The target is a PIN domain-containing protein from a Micrarchaeota archaeon.

Target sequence: MYFLDTYAMIEYLRGNRKAEKIIENGDFCTSDYQLMELYYISLREQGENRAEEYFEAFAIAKVSIPERTLKNAMKMRLEFQNKGKNISYVDAIGYAYSLENGMEFVTGDAAFAGLGNVENISR

Starting minibinder sequence: MSEEEEKLVEELIEKAKNILKDIREGKSASKLYEQLKEVIKVRSKLGGLFNGLVLKVFKVIKELEEGKISREEAAERMENLIEEVKEIKKALQ

This is the structural model for those sequences.
């Protein structure tokens, strides 16, 4: 099962073949935090009508993030920062949730390179 | 698969057929996205089943709107998606 970060959803919408294979052939989820980012980027770049359509398409697989996961995500973000890797709050949340639930975290961020539960979809 | 789930899958097929019909009739992308909402409503009652269907339908509408595929190609892809759902339903019985 895959957890989609915001980059994964954007790359799917752009026609990235790796993202298409993962999303169309597998079970996936995401959260309100990633959807919030997707909506903002889509709103900024393509306008409200498109942002609504993209949000609604991916919201079908929304999961709730427990409070403990949010706290663990922030601890993990600090650990990344201590190793010289700056990841966003939203990426930390998706990564933490993925680890806690035995999921593959789908991202393009090099900060996650080499981690066993990460599916990297860089261009 | 329960009797209720079977009825929901049949409704899902019906909603997807409405999109196919609207594509063939030359309806706007706005109308097709409105019809996608009906697919999403039915799918939401099925739990995690058919997650990929919504995004595949969404991509047909998006690519049609962007001029990447013709209405004939969009209709063919919708036909294939509807058949895929029917085959999954049969396999789950």
């Amino acid at each position: 099962m895959y957890f989609l970060d915001t980059y994964a959803m954007i790359e799917y919408l752009r026609g990235n073949r790796k993202a298409e294979k993962i999303i169309e052939n597998g079970d996936f989820c995401t959260s309100d935090y990633q959807l919030m980012e997707l909506y903002y980027i889509s709103l900024r770049e393509q306008g409200e009508n498109r942002a609504e359509e993209y949000f609604e398409a991916f919201a079908i697989a929304k999961v709730s993030i427990p409070e403990r996961t949010l706290k663990n995500a922030m601890k993990m973000r600090l650990e990344f920062q201590n190793k010289g890797k700056n990841i966003s709050y939203v990426d930390a949340i998706g990564y933490a949730y993925s680890l806690e639930n035995g999921m593959e975290f789908v991202t393009g961020d090099a900060a996650f390179a080499g981690l066993g539960n990460v599916e990297n979809i860089s261009r | 698969m329960s009797e209720e789930e079977e009825k929901l899958v049949e409704e899902l097929i019906e909603k997807a057929k409405n999109i196919l019909k609207d594509i063939r009739e030359g309806k706007s992308a706005s109308k097709l996205y409105e019809q996608l909402k009906e697919v999403i409503k039915v799918r939401s009652k099925l739990g995690g089943l058919f997650n990929g269907l919504v995004l595949k339908v969404f991509k047909v509408i998006k690519e049609l709107e962007e001029g990447k595929i013709s209405r004939e190609e969009a209709a063919e892809r919708m036909e294939n998606l509807i058949e895929e759902v029917k085959e999954i339903k049969k396999a789950l019985q």

None of these binders has been made or assayed; their structures and binding effects are all predictions.

The first design introduces V9I and L55M, and it is far superior to the starting sequence by the score. In binder helix 3, Leu55 lies against the target's Tyr12, Ile23, Phe28, Ala57 and Phe58, and its backbone hydrogen-bonds to Tyr12. Met55 keeps all of this and also reaches target Ile60, suggesting that a longer, more flexible side chain fills this hydrophobic site better. Position 9, in helix 1, makes no lasting target contact, although its contribution cannot be separated. Both changes enter the template, the best design so far, on which further changes are made and judged.

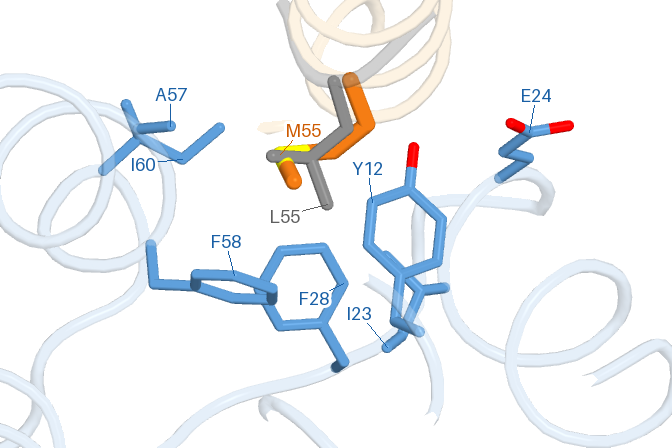
L55M, with the old side chain in gray, the new one in orange, and target residues including Tyr12, Ile23, Phe28 and Ile60 in blue. The close-ups each come from a single predicted structure, whose polar contacts are dashed; the text goes by what most predictions agree on, which may be fewer bonds.

Combining N51Q, F58M and K62F in helix 3 has a strongly negative predicted effect. Binder Gln51 gains hydrogen bonds to the backbone of target Gly26 and Phe28. However, Met58 gives up the phenylalanine's contact with target Leu13 while picking up target Phe58, and Phe62 cannot reproduce the lysine's hydrogen bond to the Leu13 backbone. The losses around Leu13 may outweigh the gains, and the template stands.

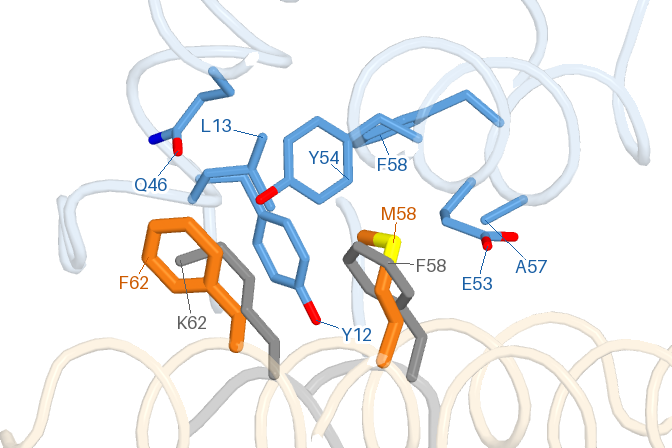
F58M and K62F near target Tyr12, Leu13, Tyr54, Ala57 and Phe58.

With M55K and E65Q, both in helix 3, the design underperforms by a wide margin in silico. It cannot be placed reliably on the target, so only the old contacts guide interpretation. Lysine would bring a charge into the hydrophobic site of binder Met55, and glutamine would remove the salt bridge from binder Glu65 to target Arg50. Neither change is kept.

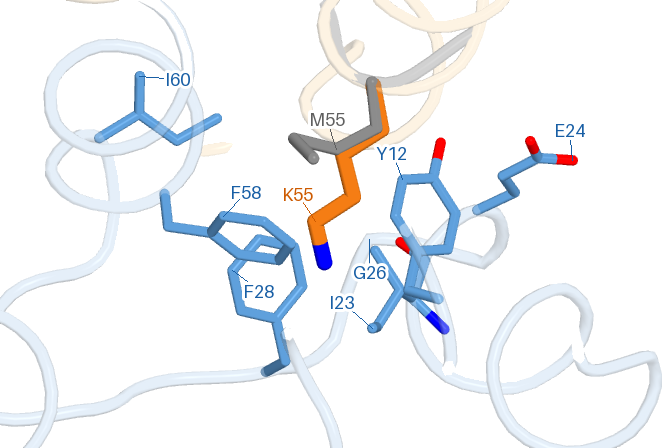
M55K laid onto the template's pose, among target Tyr12, Ile23, Phe28, Phe58 and Ile60.

K37L in helix 2 and K56V in helix 3 are together predicted to impair binding severely. Binder Leu37 only grazes target Glu56, as the lysine does, and Val56 still rests against target Glu24, but the salt bridge from binder Lys59 to Glu24 disappears. Removing positive charges beside these acidic residues plausibly makes the surfaces less complementary.

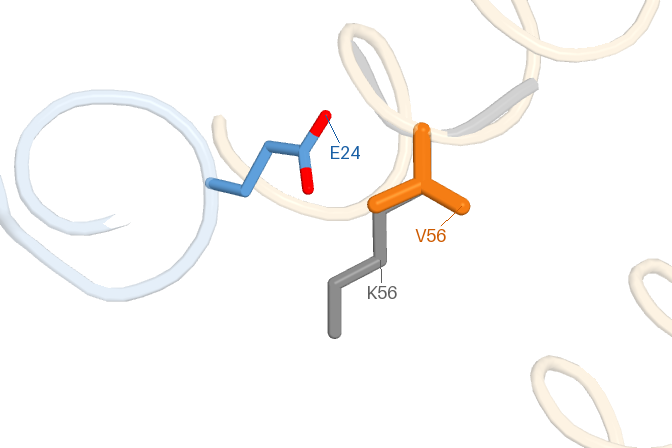
K56V beside target Glu24.

The helix 2 changes I40V and R43Q leave the modelled interaction essentially unchanged. Binder Val40 preserves the isoleucine's contact with target Ile60, whereas Gln43 loses the arginine's contact with that residue. A slightly smaller hydrophobic side chain thus seems adequate at 40, and arginine seems dispensable at 43. The template retains Ile40 and Arg43.

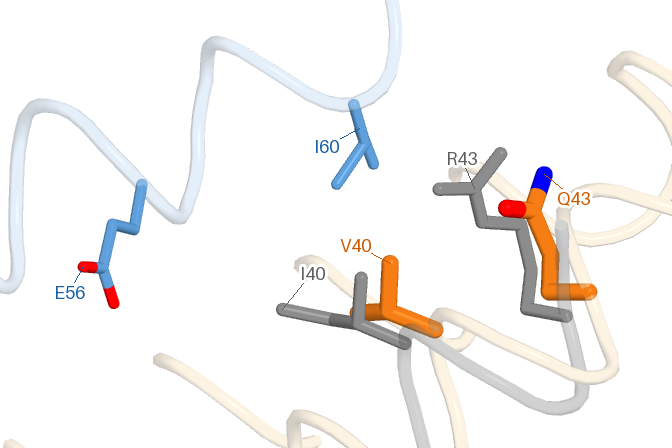
I40V and R43Q with target Glu56 and Ile60.

When K59L is paired with E66F in helix 3, the modelled interaction gets much weaker. Binder Lys59 lies along target Tyr12 and forms salt bridges with Glu20 and Glu24, making use of both its hydrocarbon stem and its charged tip. Leu59 hardly reaches any of them. Position 66 stays at the fringe of the interface with either side chain, so the lost lysine contacts are the likelier cause.

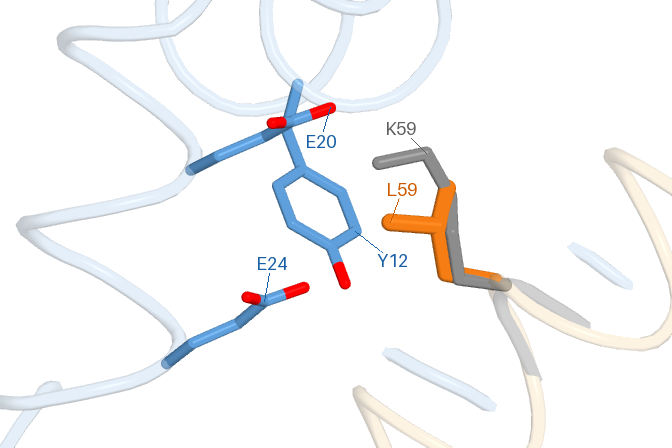
K59L with target Tyr12, Glu20 and Glu24.

A design carrying Y33S and K56D is far inferior by the score. In the template, Tyr33 of helix 2 leans on target Glu53, and Lys56 on target Glu24. The variant has no dependable predicted arrangement on the target. Presumably serine offers too little surface to replace the ring, or aspartate is repelled by Glu24, or both.

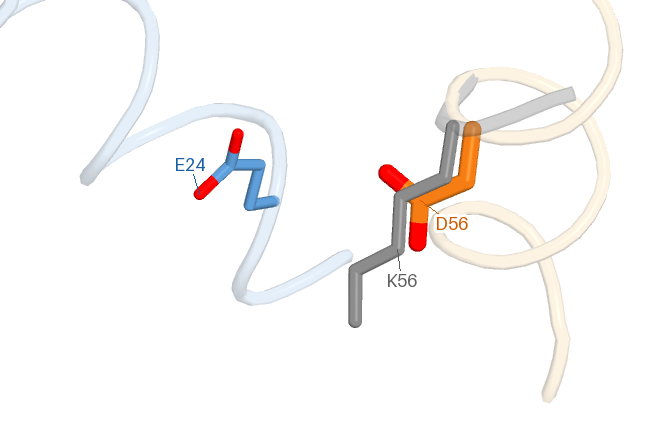
K56D next to target Glu24.

The predicted effect of G52S with K59Q, both in helix 3, is negative. Binder Ser52 settles against target Asn25, which glycine only skims, but neutral Gln59 forfeits the salt bridges to target Glu20 and Glu24. Binder Met55 also loses touch with target Ala57, and binder Lys56 with Glu24. The serine's added contact apparently cannot make up for these losses.

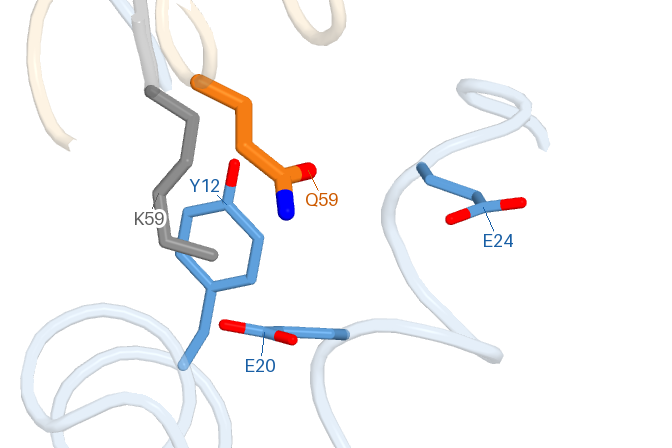
K59Q facing target Tyr12, Glu20 and Glu24.

S30D and G48S together are predicted to improve binding. In helix 2, Ser30 has no stable partner on the target, whereas Asp30 forms a salt bridge with target Arg50. Further along that helix, Lys37 gains a salt bridge with target Glu53 and a contact with Glu56. Binder position 48, in a loop, does not engage the target before or after, so better charge pairing along helix 2 is the more plausible explanation. Both changes pass into the template.

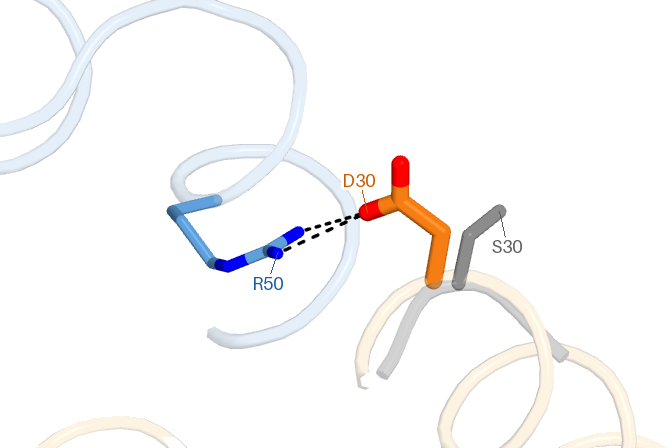
S30D beside target Arg50.

The design with A16M, I19T and I88M performs about as well as this template in silico. Binder positions 16 and 19 lie in helix 1 and position 88 in helix 4, and none holds a contact with the target in either form. A hydrogen bond appears between binder Arg43 and the backbone of target Ile60, without evident benefit. The changes are not carried forward.

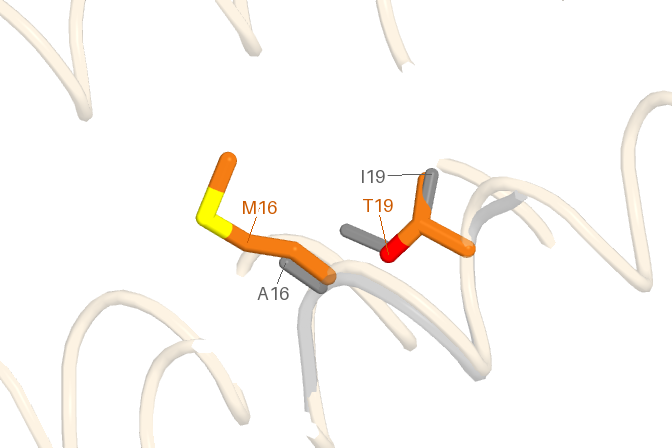
A16M and I19T, with no target residue near enough to be drawn.

Introducing D30G and I40F into helix 2 makes the modelled interaction weaker. Binder Phe40 extends beyond the isoleucine's partner, target Ile60, to Glu56 and Ala57. Gly30, however, loses the salt bridge to target Arg50, and binder Lys37 loses its pairing with target Glu53 and its packing against Glu56. The broader ring contact apparently fails to replace these interactions, and glycine may also make the helix less stable.

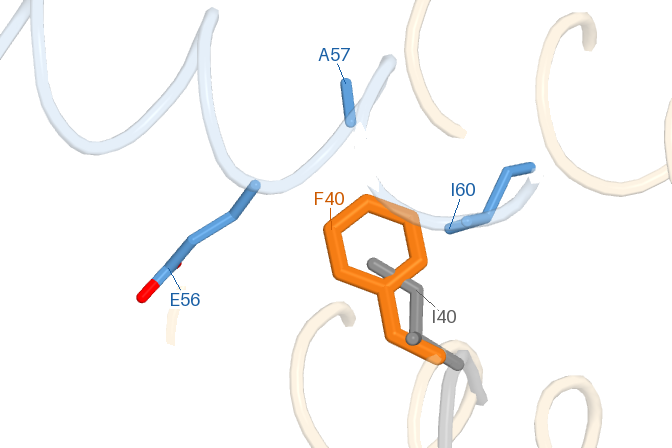
I40F with target Glu56, Ala57 and Ile60.

A29S with D30Y, again in helix 2, underperforms in silico. Binder Ser29 loses the alanine's marginal contact with target Arg50, and Tyr30 finds no partner in place of the aspartate's salt bridge. The link from binder Lys37 to target Glu53 disappears too. Since serine, glycine and tyrosine all fail to engage Arg50, charge seems to matter more than size at position 30.

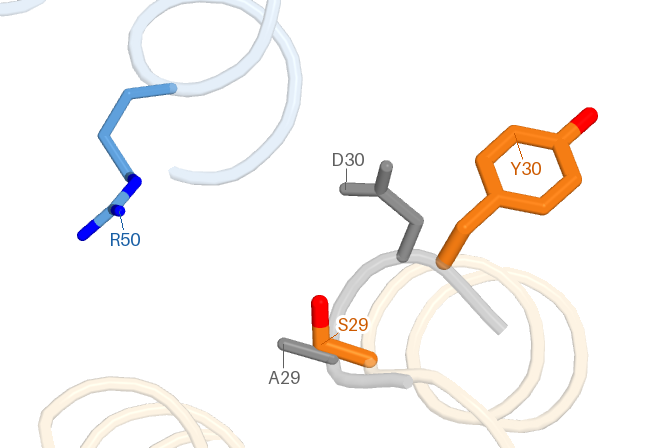
D30Y and A29S near target Arg50.

The combination of Y33F, R43K and E65R outperforms the template in silico. In helix 3, Glu65 pairs with target Arg50; Arg65 instead forms a salt bridge with target Glu53 and lies against Arg50 despite their shared charge. In helix 2, Phe33 keeps the tyrosine's contact with Glu53 but not with Arg50, and Lys43 hydrogen-bonds to the backbone of target Ile60, a residue the arginine simply rests on. Binder Asn51 also gains a hydrogen bond to the backbone of target Gly26. These gains appear to offset two costs: binder Lys37 no longer pairs with Glu53, and binder Asp30 now sits near that like charge. No single change can be credited, and all three join the template.

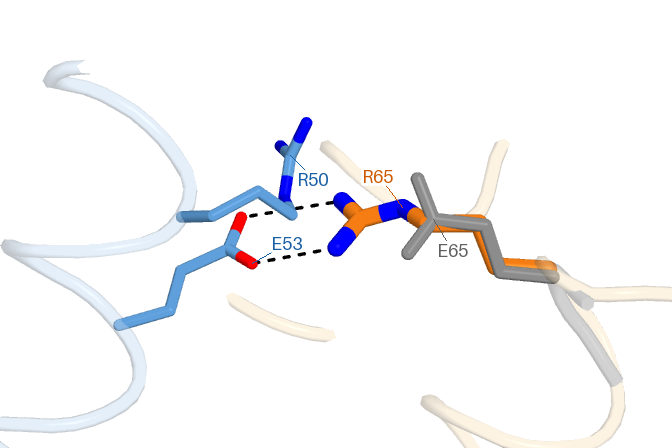
E65R with target Arg50 and Glu53.

Against this template, F33S with K56E is inferior by the score. Binder Ser33 exchanges the ring's packing on target Glu53 for a hydrogen bond. Glu56 of the binder still touches target Glu24, but now sets one acid beside another. Lost aromatic surface and mismatched charge are both plausible causes, as in the earlier design that combines Ser33 with Asp56.

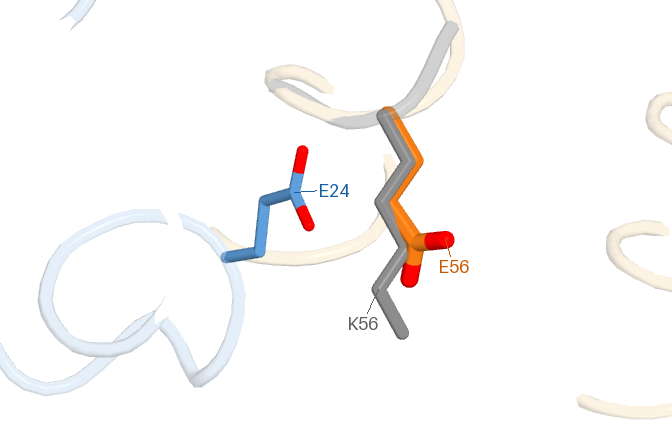
K56E beside target Glu24.

F33W, K59A and R65L jointly have a negative predicted effect. Binder Trp33 rests on target Glu53 much as phenylalanine does. Ala59 is too short to lie properly against target Tyr12 and has no charge for Glu20 or Glu24, while Leu65 loses the arginine's contacts with target Arg50 and Glu53. The missing salt bridges offer the simplest explanation.

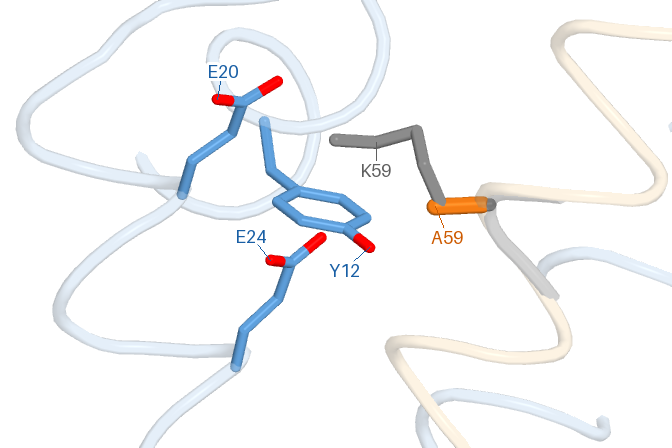
K59A with target Tyr12, Glu20 and Glu24.

With M55A and F58N in helix 3, the modelled interaction becomes far weaker. In the template, binder Met55 and Phe58 share target Tyr12 and Ala57, and the ring also covers target Leu13 and Tyr54. No trustworthy placement emerges for the variant, but a small alanine and a polar asparagine would probably leave much of this hydrophobic surface uncovered.

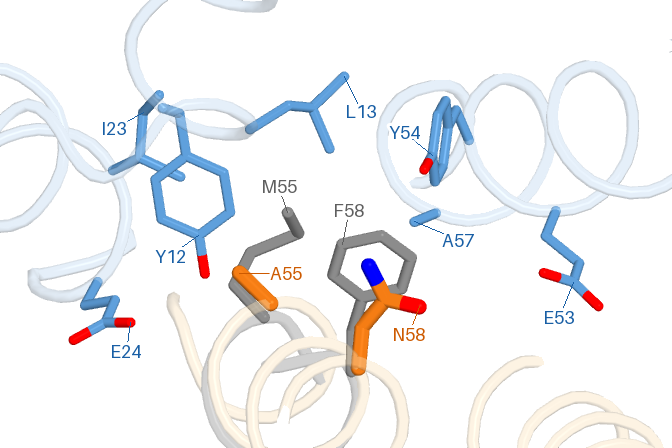
M55A and F58N superimposed on the template's pose, with target Tyr12, Leu13, Ile23, Tyr54 and Ala57.

G52N and M55E, also in helix 3, are predicted to impair binding greatly. The binder's position on the target is too uncertain for new contacts to be assigned. Glutamate in place of Met55 would bury a carboxylate among target Ile23, Phe28 and Phe58, which is generally costly. Asparagine might also crowd the target stretch from Ile23 to Gly26, which binder Gly52 lightly brushes.

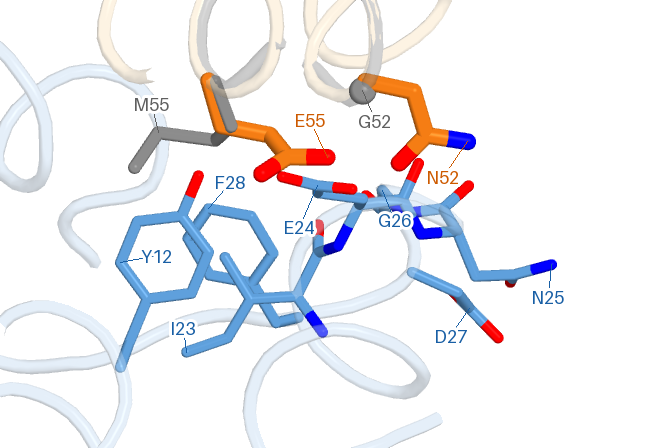
M55E and G52N laid onto the template's pose, near target Tyr12, Ile23, Asn25, Gly26 and Phe28.

The design bearing K56Q and K59P underperforms heavily in silico. Binder Gln56 stays against target Glu24, though without a charge, while Pro59 loses the salt bridges to Glu20 and Glu24 and scarcely meets target Tyr12. Binder Phe58 also parts from Tyr12, and Lys43 loses its hydrogen bond to target Ile60. Proline within helix 3 may distort the backbone and compound the loss of charge.

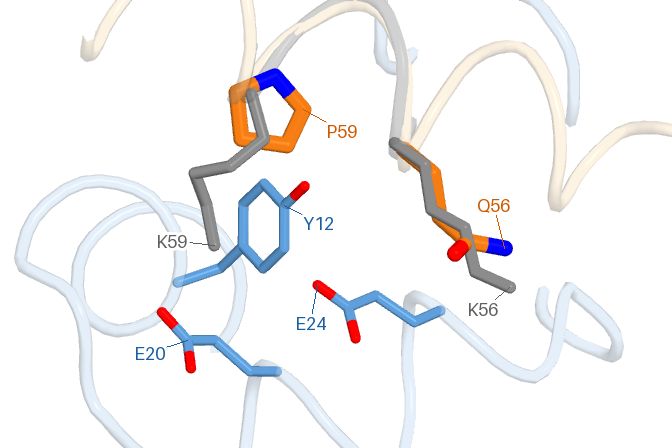
K59P and K56Q with target Tyr12, Glu20 and Glu24.

For K37Y, I40L and M55E together, the predicted effect is strongly negative. In the template, Lys37 forms a salt bridge with target Glu56, Ile40 touches target Ile60, and Met55 fills the hydrophobic site. The variant's binding geometry is unresolved. Its resemblance to the other designs with a charge at position 55 points to the glutamate, although the helix 2 changes may contribute.

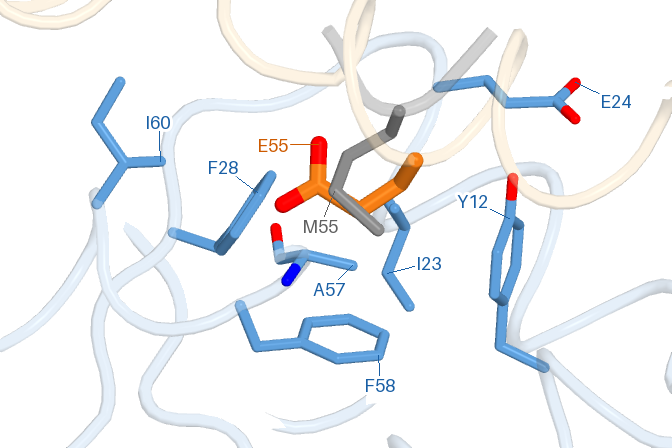
M55E among target Tyr12, Ile23, Phe28, Ala57, Phe58 and Ile60.

The best design overall is therefore the template carrying V9I, S30D, Y33F, R43K, G48S, L55M and E65R. It is far superior to the starting design by the score, and its interface is predicted with confidence.

Final minibinder sequence: MSEEEEKLIEELIEKAKNILKDIREGKSADKLFEQLKEVIKVKSKLGSLFNGLVMKVFKVIKELREGKISREEAAERMENLIEEVKEIKKALQ

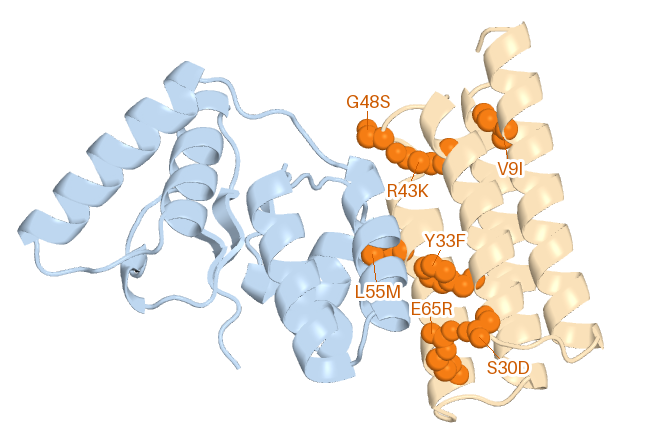
The final complex, with the target in pale blue, the binder in pale orange, and side chains that differ from the start as orange spheres.

The predictions favor a binder whose helix 3 covers the target's hydrophobic surface with a long nonpolar side chain at 55, best methionine among those tried, and phenylalanine at 58. Binder Val54 and a modest aliphatic residue at 40, isoleucine or valine, extend this cover to target Ile60. Around it, binder Lys43, Asn51 and Lys62 hydrogen-bond to the target backbone at Ile60, Gly26 and Leu13, respectively, although position 43 appears tolerant.

At the rim, the predictions favor matching charges: lysines at binder positions 56 and 59 for the target's acidic Glu20 and Glu24 region, aspartate at 30 for target Arg50, and lysine at 37 for target Glu56. Target Glu53 is met by an aromatic ring at 33 and, in the best design, arginine at 65. They disfavor a charged or very small residue at 55, replacement of binder Phe58, Asp30 or the lysines at 56, 59 and 62, and proline within helix 3. Changes made solely away from the interface show little effect. Because every design alters several positions at once, these preferences are inferences, and they are firmest where a pattern recurs, at binder positions 55, 56 and 59.